# Recognition of a Burkholderiales PIN domain protein by a helical minibinder

Target, a PIN domain-containing protein from Burkholderiales (possibly a single domain of it): MTSPLLRPALCVLDTQVLLDWALFDDPRVRPWAEAIQRGSVRWIYCAAMQVEALRVVHYPALARRFDPQASADKLADCFARWGQCCATPPTQHCLVCADPDDQMFLDLALAQHAANLLSRDRAVLQLARRARPLGLHIGPPESASAPG

Starting minibinder, 78 residues: DEELRRRAEEVFDRALDIRQAGLDLEVSRRFLQENRDFLAELARSHGEEFDPDDEGKIRGNVLEAQFLAFSVLMKMER

Co-folded model of the target and the binder:
């Protein structure tokens, strides 16, 4: 239980980590999913992240395995129940990702002072050391304990 | 590259099937052995240390194979 003077830390999930939670039920993300669901950490996103996730479920590799509409419904429910939508962040020049499609995750994490950005993507993970003095931990879900 | 896409789809589908069937140890081991060179190459391109022969991580390596293969497929669709 969080006192009125304390707020949960914020986290950002890249698209693949979100899918690991919402579609694949990957056990490595489960502690974070549970922390989000019980309110020990606040998952934040912006509209572009939601647009990307909903586009990805129509990719042939997923559409072949999961009905795209059912996947989209699961993701929409996940965003609505467990996420907090934030305004589109300004570009953050202090951490520039080699993959421009992933820059939005860094931008939001820095703009909102998130404690964690969860990702397995090399281009994002290469920024982990530079992110540390900014108060941001970048790593895969298992690299940090999910808040209690 | 159509051959890379085809191979990544095959690996993703098999890893997901094995996971949904309960990550049977012998099935998992065989899958990793059959795909070890491909998985090692994918892991290296993601900057990760990945040993498909690590007996202590067989089930975890199936989950990692699923991730690596899907990561390739996501980037091809962008």

The target site combined a nonpolar patch (Phe24, Val56, Ala61, Leu62) with basic residues (Arg28, Arg64, Arg65, Arg120) and acidic ones (Asp20, Asp26, Glu52, Asp99, Asp102). The binder met it mainly through its first and third helices. All structures and outcomes here were computed, and none has experimental support. Each mutant was built from, and compared with, the working design, meaning the best binder up to that point.

## The charged edges

The Asp13Ile, Glu64Tyr, Phe67Val mutant was predicted to bind far less tightly than the starting design. Nonpolar Ile13 could not reproduce the aspartate's salt bridges to target Arg64 and Arg65. Tyr64 gave up the bridge to target Arg28, the smaller Val67 lost target Gln16, and the whole pose shifted.

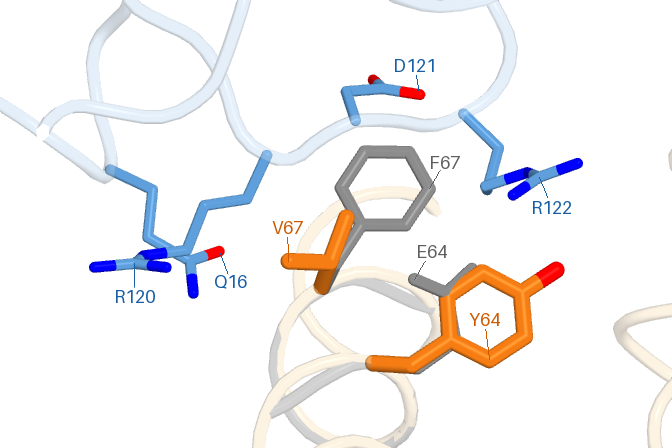
Phe67Val and Glu64Tyr near target Gln16, Arg120, Asp121 and Arg122, with the old binder laid onto the new pose (old side chains gray, new ones orange, target residues blue). Throughout, dashed lines are the polar contacts of just the one model drawn; the discussion ignores those that don't recur across predictions.

The model suggested that Asp17Glu, Arg19Tyr and Arg78Gln left affinity lower than before. Glu17 kept the salt bridge to target Arg65, and Tyr19 moved its packing from target Phe24 to Asp25 and Pro27. The likeliest cost was neutral Gln78, which forfeited the arginine's bridges to target Glu52, Asp99 and Asp102.

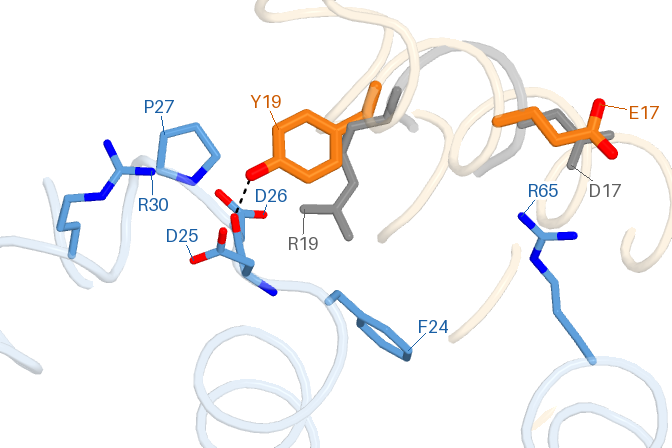
Arg19Tyr and Asp17Glu with target Phe24, Asp25, Pro27 and Arg65.

Computed against the working design, Asp17Pro, Glu64Gln and Leu73Val came out negative for binding. Proline, which also tends to distort helices, merely rested on target Arg65 where aspartate had paired with its charge. Gln64 reduced the bridge with target Arg28 to a hydrogen bond, and Val73 scarcely reached target Ala61.

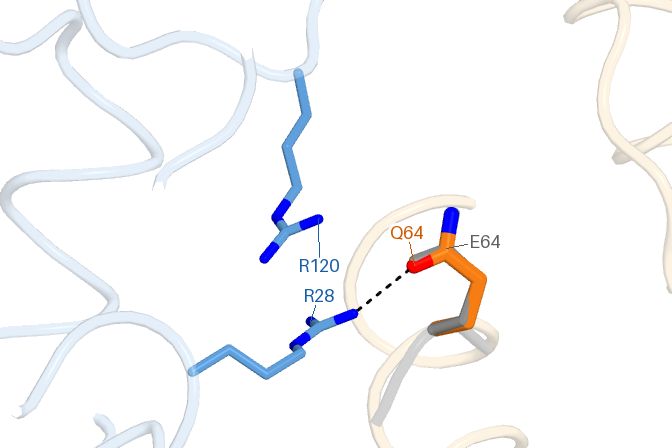
Glu64Gln with target Arg28 and Arg120.

With Glu64Met and Gln66Arg, predicted engagement with the target intensified greatly. Gln66 had only grazed target Phe24, whereas Arg66 packed against that ring and formed salt bridges to target Asp20 and Asp26. These gains probably outweighed the nearby positive charge of target Arg28 and the bridge to it that Met64 surrendered. This mutant became the working design.

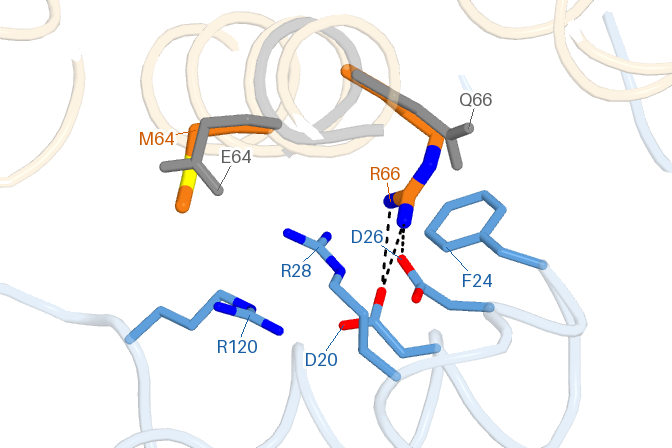
Gln66Arg and Glu64Met with target Asp20, Phe24, Asp26, Arg28 and Arg120.

## The third helix and its tail

The Met64Phe, Glu77Gln, Arg78Leu mutant was expected to bind much less tightly than the working design. Phe64 remained marginal, and Gln77 loosened the packing on target Tyr59 and Pro60. Leu78 made a backbone hydrogen bond with target Ala61 but abandoned the acidic cluster of Glu52, Asp99, Asp101 and Asp102, probably the main loss.

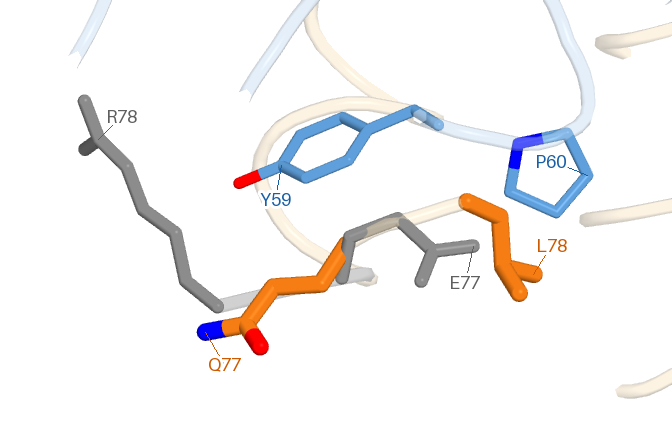
Arg78Leu and Glu77Gln near target Tyr59 and Pro60, with the old binder laid onto the new pose.

Asp13Ile, Phe67Leu and Arg78Lys left modelled affinity far lower than before. Lys78 still paired with target Asp99 and Asp102 but missed Glu52 and Asp101, perhaps because a compact amine spans less than arginine's broad guanidinium group. Ile13 again lacked the bridges to target Arg64 and Arg65, while Leu67 traded packing on target Gln16 for a backbone hydrogen bond.

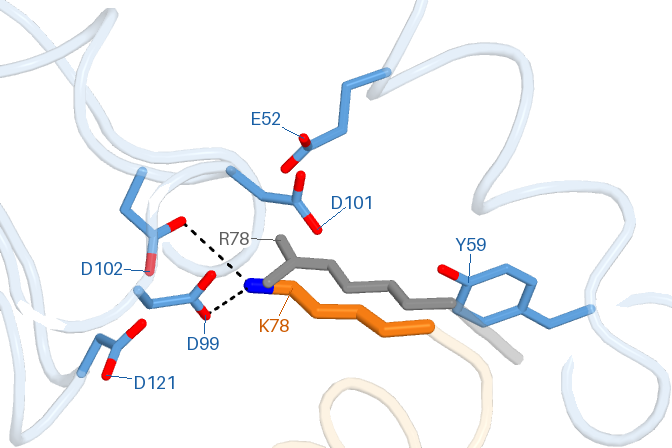
Arg78Lys with target Glu52, Asp99, Asp101 and Asp102.

For Leu63Ala with Arg66Lys, the computed effect on binding was strongly negative. Lys66 kept the same target partners as arginine, so its contacts offered no explanation. Ala63 made a backbone hydrogen bond to target Arg28 but lost the leucine's packing on Pro27 and Arg28, suggesting that nonpolar bulk mattered there.

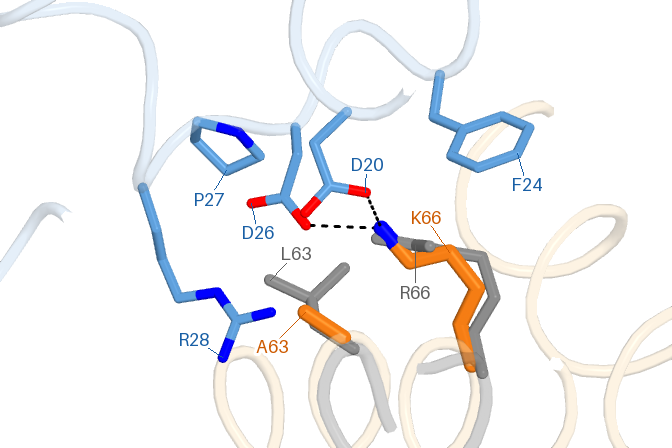
Arg66Lys and Leu63Ala with target Asp20, Phe24, Asp26, Pro27 and Arg28.

The Phe67Leu, Met74Trp mutant's engagement with the target was predicted to fade. Trp74 kept the methionine's contacts with target Thr15, Gln16 and Tyr59 and added Glu52 and Val56. However, Leu67 no longer packed on target Gln16, and binder Phe12 slipped off target Ala61 and Leu62. The larger ring may have gained contact at its neighbours' expense.

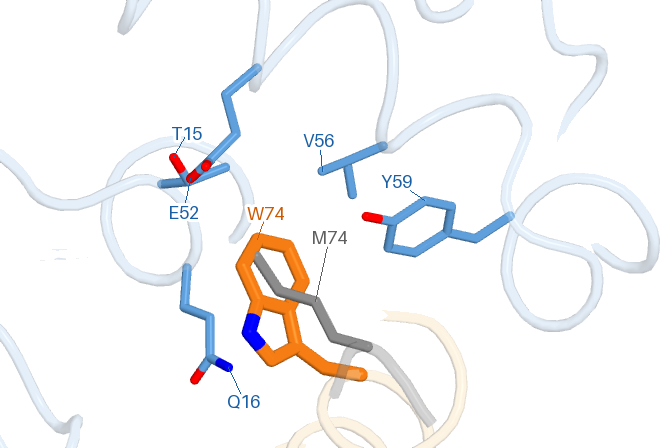
Met74Trp with target Thr15, Gln16, Glu52, Val56 and Tyr59.

## The first helix beside Arg65 and Phe66 of the target

The Leu16Trp, Arg78Ala mutant was predicted to bind less tightly than the working design. Trp16 retained target Phe66 but exchanged Arg65 for Phe24. Ala78, short and uncharged, left the target's acidic cluster without its partner, which could have masked any benefit from the tryptophan.

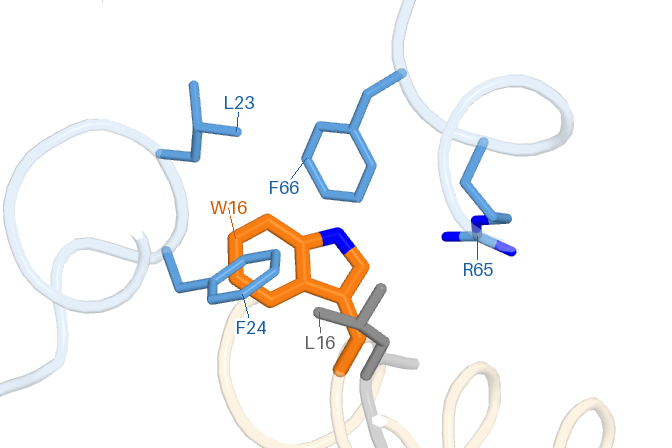
Leu16Trp with target Leu23, Phe24, Arg65 and Phe66.

According to the model, Glu9Asp, Leu16Val and Glu77Met lowered affinity. Asp9 preserved the salt bridge to target Arg64, and Met77 preserved the packing on target Tyr59 and Pro60. The visible loss was at Val16, which still touched target Arg65 but was apparently too short to reach Phe66.

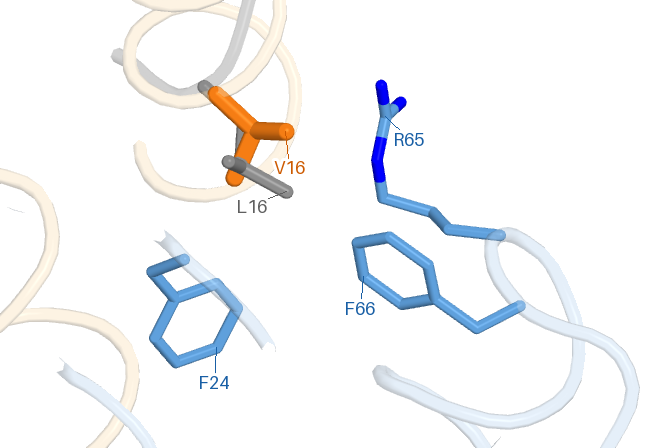
Leu16Val with target Phe24, Arg65 and Phe66.

## The aromatic centre and its flanks

Computed against the working design, Asp17Gly, Ser45Tyr and Phe70Met were sharply negative for binding. Glycine removed the salt bridge to target Arg65 and may have weakened the helix, while Tyr45, like serine, only brushed target Arg122. Met70 held target Gln16 and Leu62 but lost Val56, a poorer substitute, it seemed, for a broad ring.

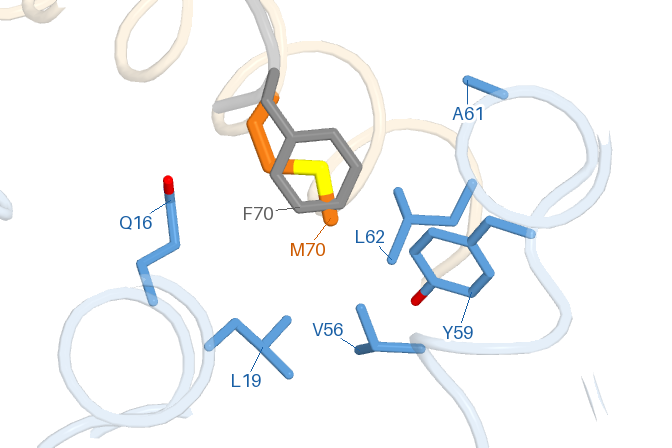
Phe70Met with target Gln16, Val56, Ala61 and Leu62.

With Met64Lys, Phe67Tyr and Phe70Met, modelled engagement weakened. Tyr67 kept the phenylalanine's packing and added hydrogen bonds to the backbone of target Arg120 and Asp121. Against that, Lys64 found no stable partner on this basic stretch of the target, and Met70 lost target Gln16 and Val56, retaining only Leu62.

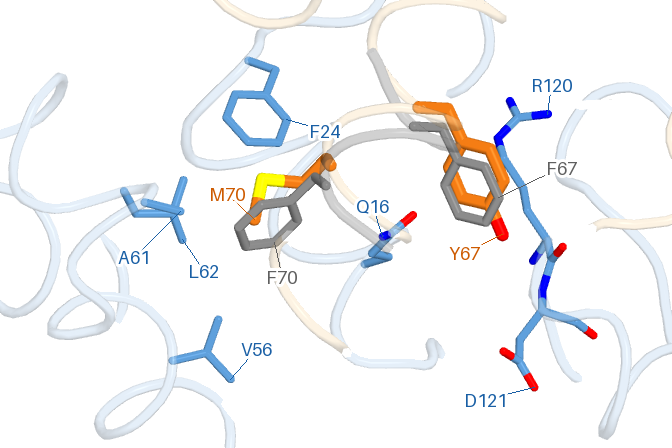
Phe70Met and Phe67Tyr with target Gln16, Val56, Leu62, Arg120 and Asp121.

The Ser45Phe, Phe67Tyr, Arg78His mutant was expected to bind less tightly than the working design. Phe45 made no lasting contact, and Tyr67 packed as phenylalanine had, this time without the added hydrogen bonds. His78, shorter than arginine and mostly neutral, formed no bridges to the target's acidic cluster and was the probable cause.

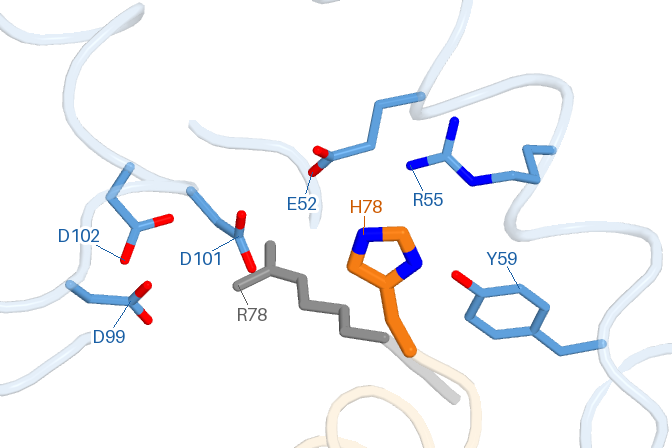
Arg78His with target Glu52, Tyr59, Asp99, Asp101 and Asp102.

The model put affinity much lower after Leu16Ile and Arg66Tyr. Tyr66 still packed on target Phe24, but offered Asp20 and Asp26 only neutral hydrogen bonds in place of salt bridges, suggesting that charge mattered beyond simple contact. Ile16 also exchanged target Phe66 for Phe24, so the effects could not be separated.

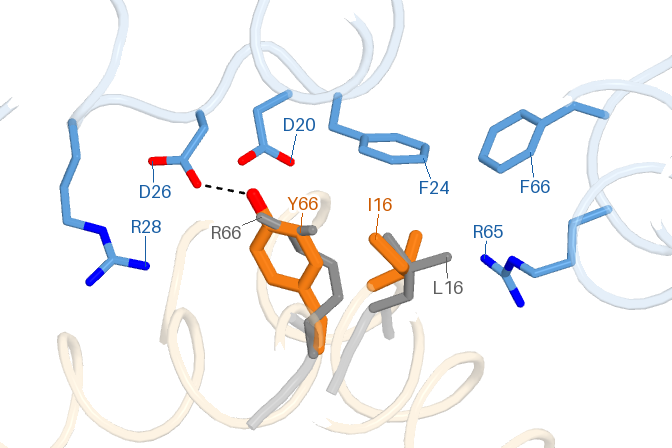
Arg66Tyr and Leu16Ile with target Asp20, Phe24, Asp26, Arg65 and Phe66.

Asp13Ala with Phe67Glu gave a negative computed outcome for binding. Glu67 gained salt bridges to target Arg28 and Arg120 but gave up the ring's packing on Gln16, and Ala13 lost the bridges to target Arg64 and Arg65. The new ion pairs apparently did not repay these losses.

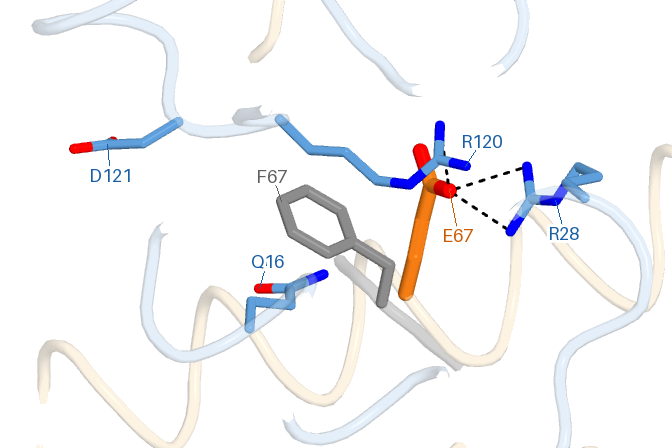
Phe67Glu with target Gln16, Arg28, Arg120 and Asp121.

The predicted engagement of the Phe70Arg, Leu73Asp, Glu77Asp mutant fell steeply. The model could not place this binder reliably, so its new contacts were uncertain. Phe70 and Leu73 had covered target Val56, Ala61 and Leu62, and charged side chains were probably ill suited to burial against that nonpolar surface.

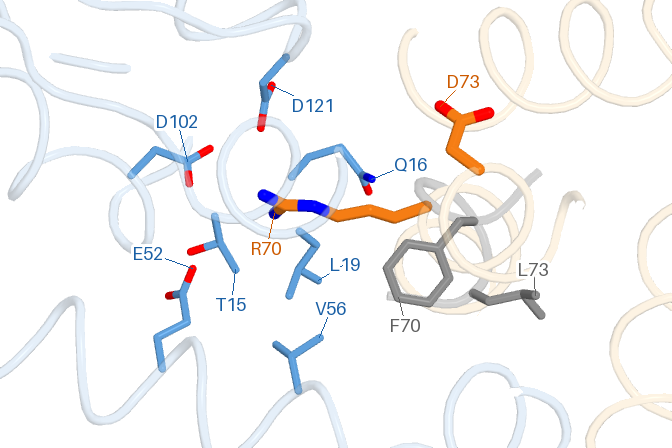
Phe70Arg and Leu73Asp with target Thr15, Gln16, Leu19, Glu52 and Val56.

## The first helix and the periphery

The Glu9Trp, Phe12Leu, Glu77Leu mutant was predicted to bind far less tightly than the working design. Trp9 replaced the salt bridge to target Arg64 with packing on Ala61 and Arg65. Leu12 lost target Phe24 and Ala61 and hardly met Leu62. Leu77 kept target Tyr59, dropped Pro60 and reached Val56 and Arg55, seemingly too little to compensate.

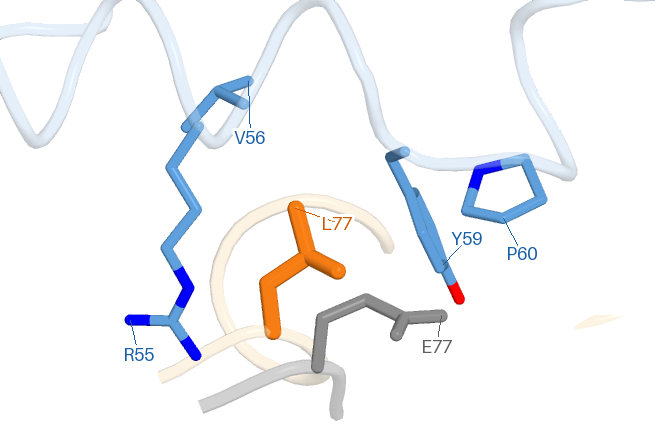
Glu77Leu with target Arg55, Val56, Tyr59 and Pro60.

The model suggested that Arg19Gln, Ser45Glu and Glu48Trp left affinity higher than before. Gln19 gave up the arginine's bonds to target Asp25, but hydrogen-bonded to the backbone of Phe24 and removed a positive charge from beside Arg30. Glu45 gained a backbone hydrogen bond to target Arg122, while position 48 had no stable contact before or after. Less repulsion may have helped, though no substitution was tested alone. This mutant became the working design.

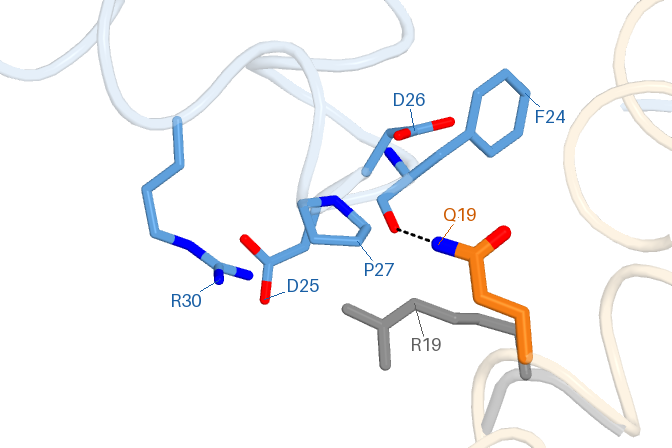
Arg19Gln with target Phe24, Asp25 and Arg30.

Computed against that design, Asp13Asn, Asp17Thr and Phe67Leu were strongly negative for binding. Leu67 kept the ring's contacts with target Gln16 and Arg120. Asn13 and Thr17 still hydrogen-bonded to target Arg65, but their salt bridges were gone, including the one from position 13 to target Arg64. Polarity without negative charge appeared insufficient.

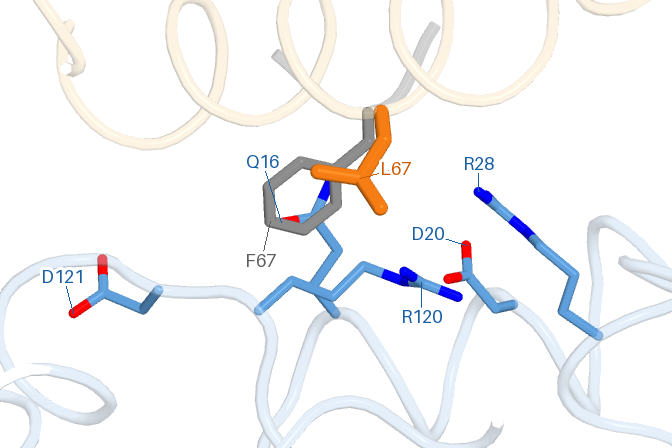
Phe67Leu with target Gln16, Arg28, Arg120 and Asp121.

## The complete interface

The best design overall carried Glu64Met and Gln66Arg together with Arg19Gln, Ser45Glu and Glu48Trp. It was predicted to bind far better than the starting binder, and its interface was modelled with confidence.

Final minibinder: DEELRRRAEEVFDRALDIQQAGLDLEVSRRFLQENRDFLAELAREHGWEFDPDDEGKIRGNVLMARFLAFSVLMKMER

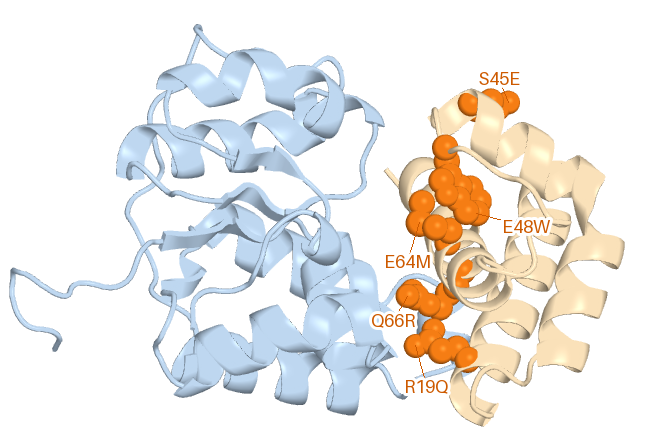
The final complex, with the target pale blue, the binder pale orange and the side chains that differ from the start as orange spheres.

Because substitutions always came in groups, preferences at single positions remained inferences. The predictions favoured a binder that matched the target's charged patches: acids at positions 9, 13 and 17 facing target Arg64 and Arg65, arginine at 66 for target Asp20 and Asp26, and arginine at 78 for target Glu52, Asp99, Asp101 and Asp102. Near target Arg30, the best design placed a neutral glutamine at 19.

Between these charges, the predictions favoured close nonpolar packing. Binder Phe12 and Phe70 covered the patch around target Leu62, Phe67 lay on target Gln16 and Arg120, and leucines at 16, 63 and 73, with Met74, filled in around them. The changes to avoid, by these predictions, were neutralising the charges at 9, 13, 17, 66 or 78, trimming the packing side chains, and putting charge against the nonpolar patch. Neither extra bulk nor a new ion pair ensured better predicted binding when established contacts were lost along the way.